User: What is the target, and where is the site?

Advisor: It is an AAA family ATPase from the Terrabacteria group, possibly just one domain. The site spans a helical stretch from Glu83 to Ile105 and nearby strands and loops, including Leu70, Ile77, His78 and Val79.

User: The target sequence is: MSHGESFFRIAESQFRGNGLYFLDEPEAALSPQRQLALLRKICMCVKNGAQFFIVTHSPILLGIPYAQILSFDEDGIHVTEYEDTDSYLVTSLFINRREYILKQILEDEQSYN

The starting antibody Fv is: VH: QVQLVQSGAEVKKPGSSVKVSCKASGGNLVDVRTSWVRQAPGQGLEWMGWILVLTSKTNYAQKFQGRVIITADESSNTAYMELNSLKSEDTAVYYCAKLMVKFKASGENVKLTKSTIWGQGTMVTVSS VL: DIVLTQTPLSLPVSLGDQASISCRSSQSSLDIFGNDPLHWYLQKPGQSPKLLIYKASIRYSGVPDRFSGSGSGTDFTLKISRVEAEDLGVYFCSQKLRGYRTTFGAGTKLELK

Computed backbone of the complex, before any changes:
Amino acid sequence: MSHGESFFRIAESQFRGNGLYFLDEPEAALSPQRQLALLRKICMCVKNGAQFFIVTHSPILLGIPYAQILSFDEDGIHVTEYEDTDSYLVTSLFINRREYILKQILEDEQSYN
Amino acid sequence: QVQLVQSGAEVKKPGSSVKVSCKASGGNLVDVRTSWVRQAPGQGLEWMGWILVLTSKTNYAQKFQGRVIITADESSNTAYMELNSLKSEDTAVYYCAKLMVKFKASGENVKLTKSTIWGQGTMVTVSS
Amino acid sequence: DIVLTQTPLSLPVSLGDQASISCRSSQSSLDIFGNDPLHWYLQKPGQSPKLLIYKASIRYSGVPDRFSGSGSGTDFTLKISRVEAEDLGVYFCSQKLRGYRTTFGAGTKLELK
């Protein structure tokens, strides 16, 4: 059983309605499908009054509807929109413009060295 | 350097429509979001709306809802703003502003750089 | 929508003067960490607007240190410690709200006496 499968089983048994939960990179070792399952569970618990604080790099978990997203940078902490997150920008552009991104980062091979 | 080039000035009759283009050229940047802002003569800036290029999702200021249509052509890095049912108070300079990004390898890392770039403005005059 | 009220609308100065421009927001948009999405732009005659200050107090790259922003919540100030000829033009405050909605103040024209 992978770490992702073990975490998912724990989450299913531990999450209650109206609780307060802190999750630190809960997407670790989860497949995209498992990340969607986690997102669904979180949304269902929130509907029943639960509140979650989630530290994540996942473009899936950052996409939880109605969530406030906080970005941490050298100027402090600020509210950001999903589509302005680096996770969203990097992931969406790579998926949709894969060869273009690869060209930008690989064809400048002199910089590798 | 990347430059935004907008279409040329237009003179329009009341009740007609105008479509302004905004094209990014020069440079290796990816167009993420285009916002449109106008400025009537002697007046302040007025935000009209934006489009997210990859998804075509739009958000329009309430004042322009129903009259403005913002579109984008990702392949040409060009965005368009169409304003319908023109009135004399629509006489203004129309600006686009694009959020653009690039990726660059830097040693062992890859850096995402974001830039907001403004177009030169397009004067639209609505007169009978 | 939020209304941004700038004062004064016109600010006559001599070169070398201090200048102070106020922006008042009709409602606070502070996030839970107290960050403000208030920005300052300068539009020089015949040019498009250029960003000077973001997040109320942080100078954009290349902006001289004679420009400073301050304030939080609903009251914000842009100060120019020593006006130079290149600083003449119209100054706008702006707030970026949820869903990337943007509001601008009416502007303050900084002009020679």

How should I read the results?

Advisor: All structures and binding changes are computed, with none confirmed by measurement. H: and L: mark the binder's heavy and light chains, and unprefixed residues are the target's. Numbering runs sequentially along each chain.

User: The first trial puts valine in place of L:Phe33, which rests on Leu70 and Ile77, and arginine in place of L:Tyr100, which lies against Glu81, Glu83 and Asp84. Would that strengthen the grip?

Advisor: Yes, predicted binding strengthens, and this becomes the working design. Valine keeps both hydrophobic contacts. Arginine gives up tyrosine's backbone hydrogen bonds and Glu83 contact but forms a salt bridge with Asp84. Positive charge plausibly suits this acidic patch, though neither swap is tested alone.

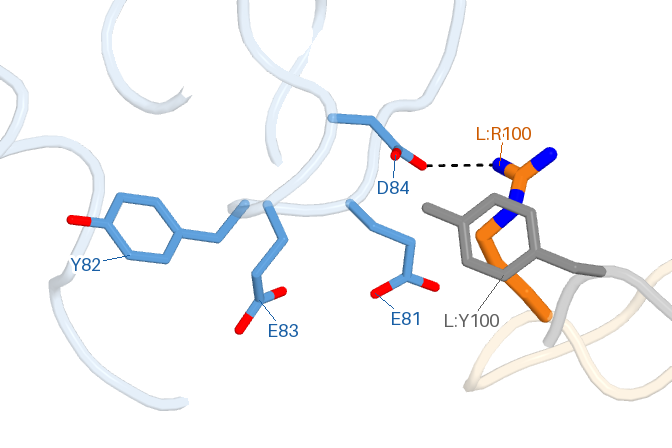
Arginine in place of L:Tyr100 near Glu81, Glu83 and Asp84, with the old side chain gray, the new one orange and target residues blue. In every panel, a dashed line is a polar contact in that particular model; the discussion ignores those that don't recur across predictions.

User: Next come glycine in place of H:Leu29, which grazes Tyr100, and leucine in place of L:Val33, on Leu70 and Ile77. Does this variant hold on more tightly?

Advisor: Seemingly not; its predicted grip stays similar, so neither swap is kept. Glycine still grazes Tyr100, and leucine also reaches His78 and Val79. The position appears to accept either aliphatic side chain.

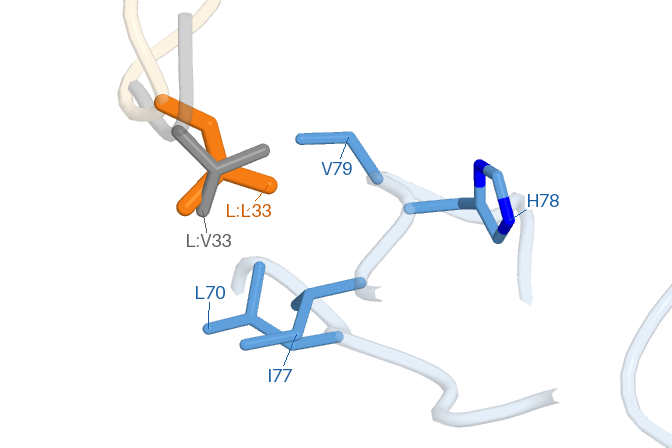
Leucine in place of L:Val33, beside Leu70, Ile77, His78 and Val79.

User: In CDR-H3, take isoleucine in place of H:Lys102, H:Val110 and H:Leu112, and threonine in place of H:Gly107. The lysine and glycine only brush the target, the valine meets Ile105, and the leucine meets Asp86 and Leu89. Is the binder likely to be stickier?

Advisor: No, it is predicted to be less sticky, and the swaps are dropped. H:Ile110 keeps Ile105, but H:Ile112 shifts to Val90, and H:Phe103 loses a backbone hydrogen bond to Gln104. Three new beta-branched residues may strain the loop.

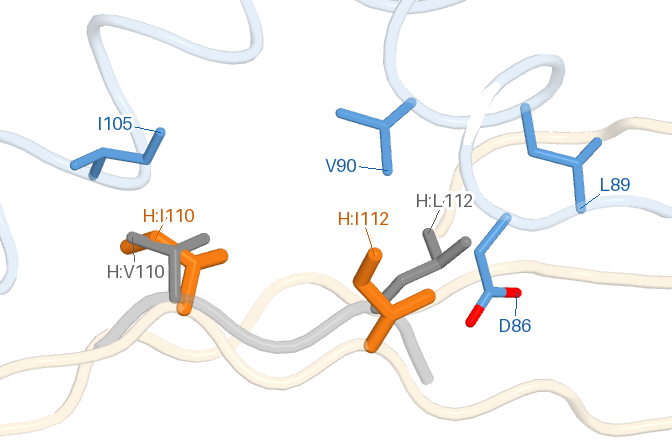
Isoleucine in place of H:Leu112 and H:Val110, with Asp86, Leu89, Val90 and Ile105.

User: Now try aspartate in place of H:Asn28, which has a backbone hydrogen bond to Gln104, plus serine in place of H:Thr34 and lysine in place of H:Leu99, neither in steady contact. Does this disrupt association?

Advisor: No, association is predicted to improve, and all three enter the working design. H:Asp28 hydrogen-bonds to both Tyr100 and Gln104, H:Ser34 makes no steady contact, and H:Lys99 forms another salt bridge with Asp84. That charge pairing is a plausible contributor.

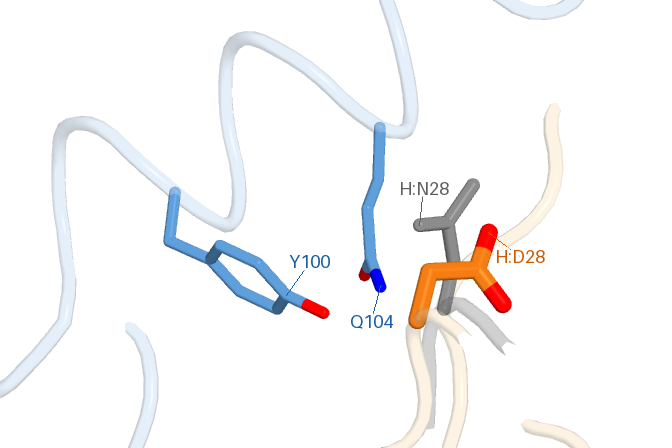
Aspartate in place of H:Asn28, beside Tyr100 and Gln104.

User: Consider alanine in place of H:Val30, on Tyr100, and tyrosine in place of H:Phe103, on Val90, Leu93 and Ile101. Add serine in place of L:Asn35 and aspartate in place of L:Gly99, which hydrogen-bond to Ile77 and Glu81 respectively. True or false: it no longer binds as well as the working design.

Advisor: True, predicted binding is far weaker, so the set is discarded. Those contacts survive, but L:Asp99 brings negative charge close to Glu81. H:Tyr103 hydrogen-bonds to the Leu89 backbone, yet carries a hydroxyl into hydrophobic surroundings. Either could be costly.

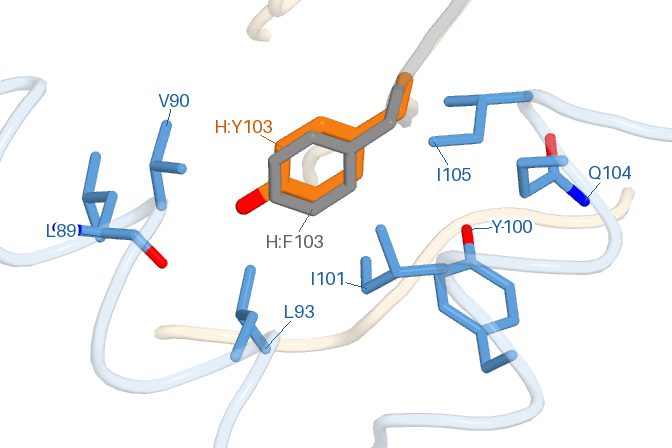
Tyrosine in place of H:Phe103, among Leu89, Val90, Leu93 and Ile101.

User: H:Arg33 forms a salt bridge with Asp84, and L:Asn35 hydrogen-bonds to the Ile77 backbone. Would asparagine in place of H:Arg33 and leucine in place of L:Asn35 strengthen the grip?

Advisor: No, the modelled grip weakens, and the working design stands. Asparagine lacks the charge and reach for Asp84, and leucine's side chain cannot hydrogen-bond. L:Lys55 also loses its bond to His78. These polar losses probably add up.

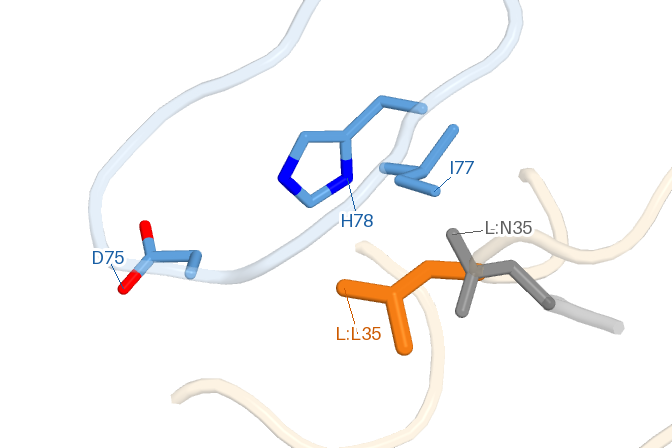
Leucine in place of L:Asn35, near Asp75, Ile77 and His78.

User: Take asparagine in place of H:Asp28, leucine in place of H:Val32, tyrosine in place of H:Arg33 and phenylalanine in place of H:Leu54. The old residues respectively contact Tyr100 and Gln104; Leu89 and Leu93; Asp84; and Ser92, Leu93 and Asn96. Does this hold more tightly?

Advisor: Seemingly not; its predicted grip loosens greatly, and nothing carries forward. H:Leu32 keeps its partners, but H:Asn28 loses Gln104, H:Tyr33 cannot supply the salt bridge, and H:Phe54 trades Ser92 for Arg97. The lost charge and added bulk are both suspects.

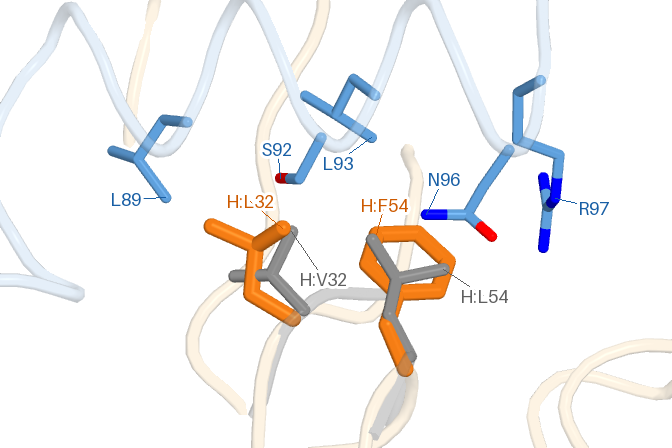
Phenylalanine in place of H:Leu54 and leucine in place of H:Val32, with Leu89, Ser92, Leu93, Asn96 and Arg97.

User: Is asparagine in place of H:Asp28, bonded to Tyr100 and Gln104, likely to be stickier when paired with lysine in place of L:Leu30, which has no steady contact?

Advisor: No, predicted binding is essentially unchanged, so the pair is left out. Asparagine keeps both backbone hydrogen bonds, and lysine finds no partner. This suggests that H:Asp28's charge contributes little to the earlier gain.

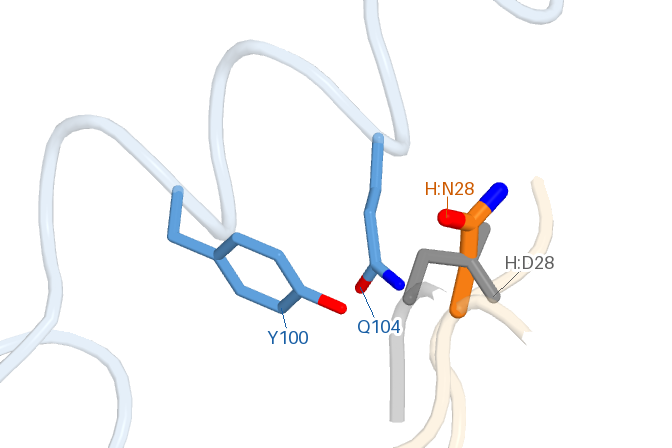
Asparagine in place of H:Asp28, beside Tyr100 and Gln104.

User: Try asparagine in place of H:Lys104 and tyrosine in place of H:Ala105, both marginal contacts, with serine in place of L:Val33, on Leu70, Ile77 and His78. Is association disrupted?

Advisor: Yes, severely in the prediction, and the swaps are dropped. H:Asn104 has no steady contact, while H:Tyr105 settles on Ile105. Serine hydrogen-bonds to the Ile77 backbone but leaves Leu70 and His78. Losing hydrophobic cover may hurt, though the CDR-H3 swaps could too.

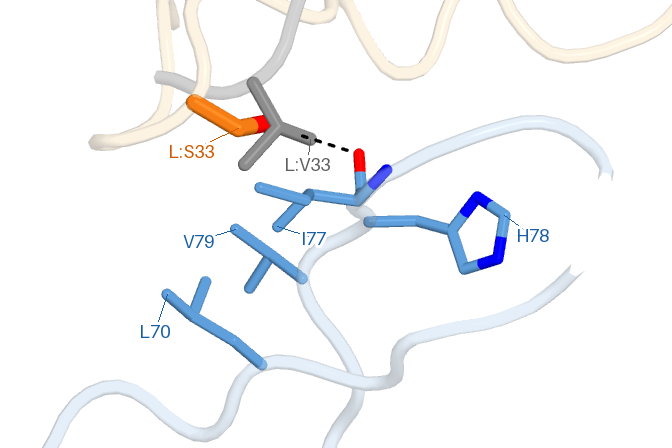
Serine in place of L:Val33, with Leu70, Ile77, His78 and Val79.

User: Next are isoleucine in place of H:Val30, on Tyr100; glutamine in place of H:Leu54, on Ser92, Leu93 and Asn96; and arginine in place of H:Lys114, paired with Asp86. True or false: it now binds less well.

Advisor: False; it is expected to bind about as well, and the working design stays. Isoleucine and arginine preserve the old contacts. Glutamine still meets Leu93 and hydrogen-bonds to Ser92 and Asn96, so this partly polar spot seems to accept it.

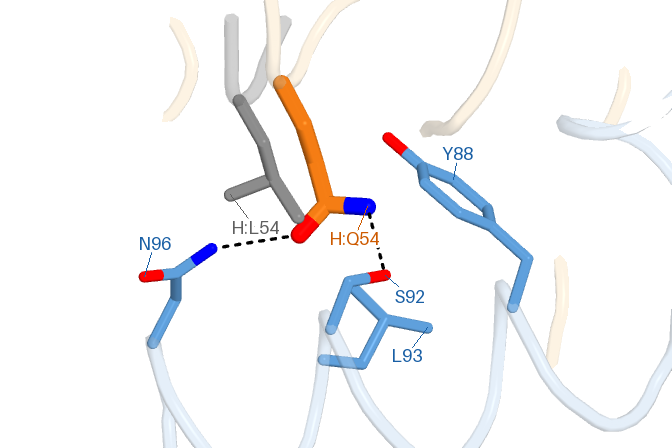
Glutamine in place of H:Leu54, near Ser92, Leu93 and Asn96.

User: Take lysine in place of H:Leu52, on Glu83, and alanine in place of L:Asp31, on Val79. Add phenylalanine in place of both H:Leu54, on Ser92, Leu93 and Asn96, and H:Lys114, paired with Asp86. Would the grip strengthen?

Advisor: No, it is predicted to weaken sharply, so none is kept. H:Lys52 gains salt bridges with Glu83 and Asp84, but H:Lys99 loses its own, and H:Phe114 cannot pair with Asp86. H:Phe54 again shifts toward Arg97, and L:Ala31 leaves Val79. The losses apparently outweigh the new bridges.

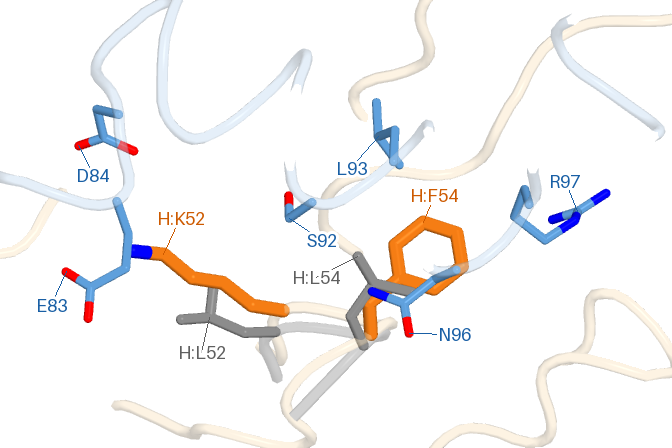
Phenylalanine in place of H:Leu54 and lysine in place of H:Leu52, with Glu83, Asp84, Ser92, Leu93, Asn96 and Arg97.

User: What about lysine in place of L:Leu30, alanine in place of L:Tyr60 and glutamate in place of L:Arg98? Only the arginine even grazes the target, at Glu81. Does this hold more tightly?

Advisor: Seemingly not; the computed grip stays similar, and the swaps are set aside. None of the new residues makes steady contact, which probably explains why even a charge reversal is tolerated.

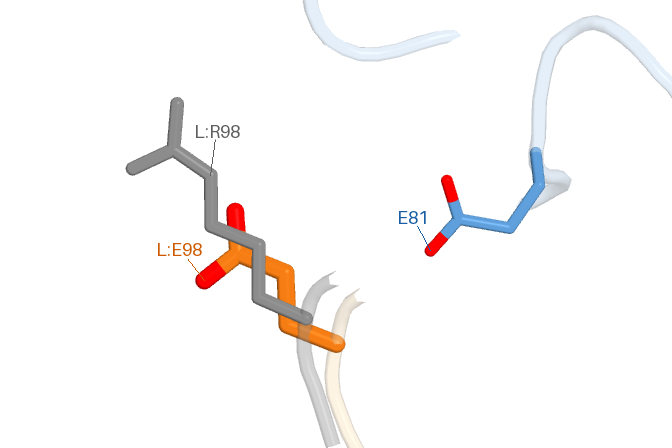
Glutamate in place of L:Arg98, near Glu81.

User: Try isoleucine in place of H:Leu29, grazing Tyr100; tyrosine in place of L:Asp31, on Val79; and glutamine in place of L:Asn35, bonded to Ile77. Is it likely stickier?

Advisor: No, the prediction is less sticky, so the working design remains. H:Ile29 gains a backbone bond to Tyr100, L:Tyr31 adds His78, and L:Gln35 bonds backbone to backbone with Asp75. However, L:Val33 stops packing against Leu70 and Ile77, suggesting that the larger residues displace CDR-L1.

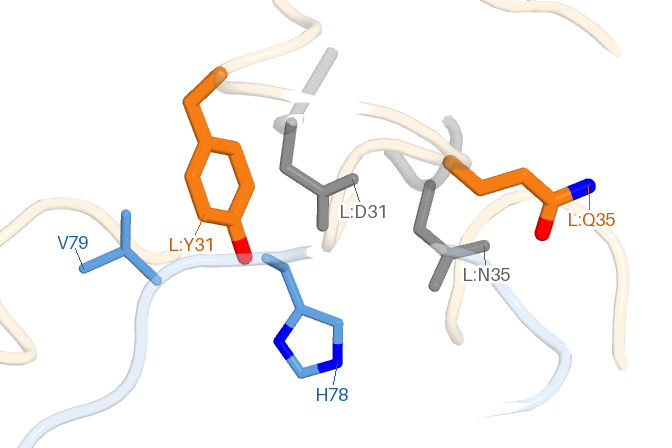
Glutamine in place of L:Asn35 and tyrosine in place of L:Asp31, near His78 and Val79, with the old binder overlaid on the new pose.

User: Consider methionine in place of H:Val32, on Leu89 and Leu93, and threonine in place of H:Lys102, grazing Gln104. Add tyrosine in place of both H:Phe103, on Val90, Leu93 and Ile101, and L:Asp31, on Val79. Does this disrupt association?

Advisor: Yes, the predicted disruption is large, and all are dropped. Methionine keeps its partners, and threonine stays marginal. H:Tyr103 hydrogen-bonds to the Val90 backbone, L:Tyr31 moves to His78, and H:Glu74 loses its salt bridge with Arg97. Both tyrosines appear in earlier setbacks, so either may fit poorly.

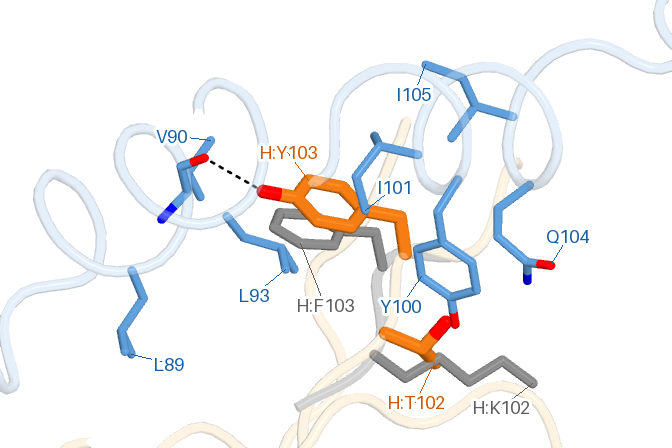
Tyrosine in place of H:Phe103 and threonine in place of H:Lys102, with Val90, Leu93, Tyr100, Ile101 and Gln104.

User: Take proline in place of H:Val53, glycine in place of H:Ser56, lysine in place of L:Ile58 and glutamate in place of L:Lys96. None currently makes steady contact. True or false: it no longer binds as well.

Advisor: False; it is predicted to bind better and becomes the working design. Only L:Lys58 reaches the target, brushing Asp75 and His78, so the contacts do not explain the gain. Proline and glycine might favor a suitable CDR-H2 shape.

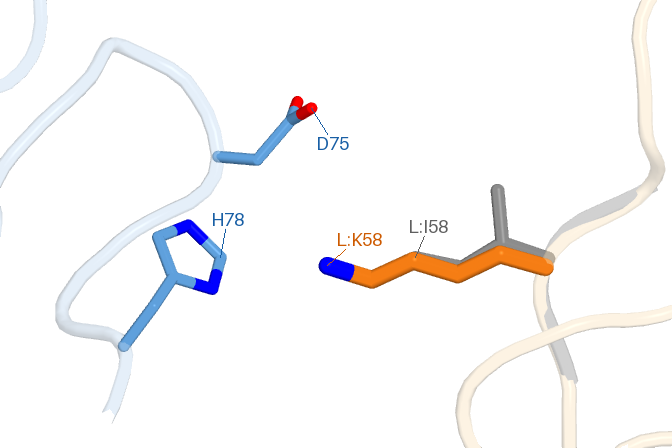
Lysine in place of L:Ile58, near Asp75 and His78, with the old binder overlaid on the new pose.

User: Now try leucine in place of both H:Lys99, paired with Asp84, and L:Val33, on Leu70, Ile77 and His78. Add glutamate in place of L:Arg98, which brushes Glu81, and aspartate in place of L:Gly99, backbone-bonded to it. Would the grip strengthen?

Advisor: No, the modelled grip is far weaker, and the swaps are discarded. L:Leu33 adds Val79 and L:Glu98 stays marginal; both appear tolerated in earlier trials. Likelier causes are the lost Asp84 salt bridge and repulsion between L:Asp99 and Glu81.

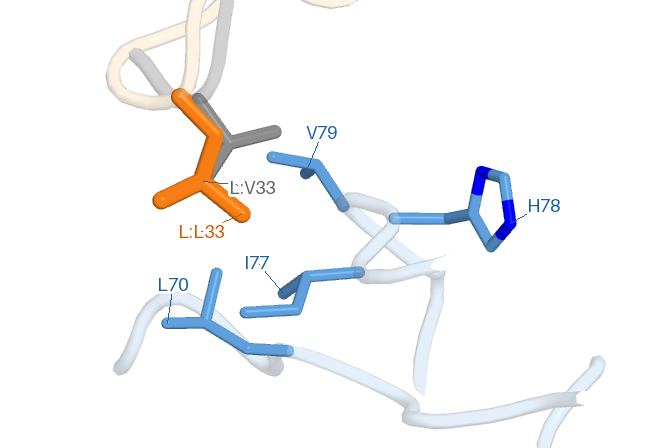
Leucine in place of L:Val33, with Leu70, Ile77, His78 and Val79.

User: Which design comes out best overall?

Advisor: The working design from the fifteenth trial, which also carries the swaps from the first and fourth. It is predicted to bind far better than the start, with a confidently modelled interface.

Its sequence is: VH: QVQLVQSGAEVKKPGSSVKVSCKASGGDLVDVRSSWVRQAPGQGLEWMGWILPLTGKTNYAQKFQGRVIITADESSNTAYMELNSLKSEDTAVYYCAKKMVKFKASGENVKLTKSTIWGQGTMVTVSS VL: DIVLTQTPLSLPVSLGDQASISCRSSQSSLDIVGNDPLHWYLQKPGQSPKLLIYKASKRYSGVPDRFSGSGSGTDFTLKISRVEAEDLGVYFCSQELRGRRTTFGAGTKLELK

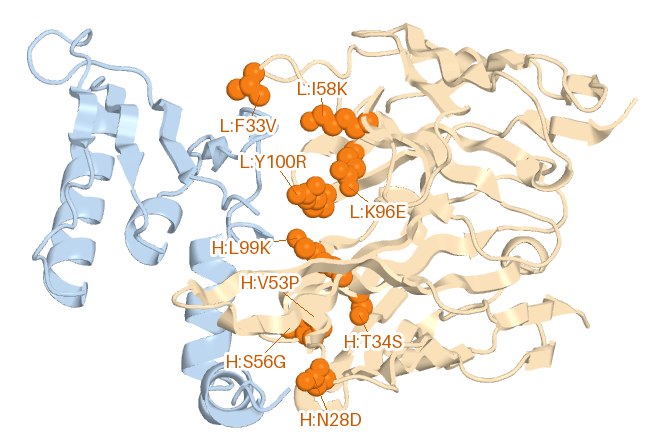
The final complex, with the target pale blue, the binder pale orange and side chains that differ from the start as orange spheres.

User: What does this target want from a binder?

Advisor: The predictions favor positive charge at the acidic patch: H:Arg33, H:Lys99 and L:Arg100 at Asp84, H:Lys57 at Glu83, and lysine or arginine at H:114 for Asp86. H:Glu74 supplies the opposite charge for Arg97.

They favor hydrophobic cover along the helices, with H:Phe103 on Val90, Leu93 and Ile101, and aliphatic side chains at H:30, H:32, H:110 and H:112. Leucine or glutamine suits H:54, and aspartate or asparagine suits H:28. At the strands, they favor valine or leucine at L:33, with L:Asp31 on Val79 and L:Asn35 bonded to the Ile77 backbone.

They argue against removing the salt bridges to Asp84 or Asp86, and against aspartate at L:99, tyrosine at H:103 or L:31, phenylalanine at H:54 and serine at L:33. Each of these comes with other swaps, so its individual cost remains an inference.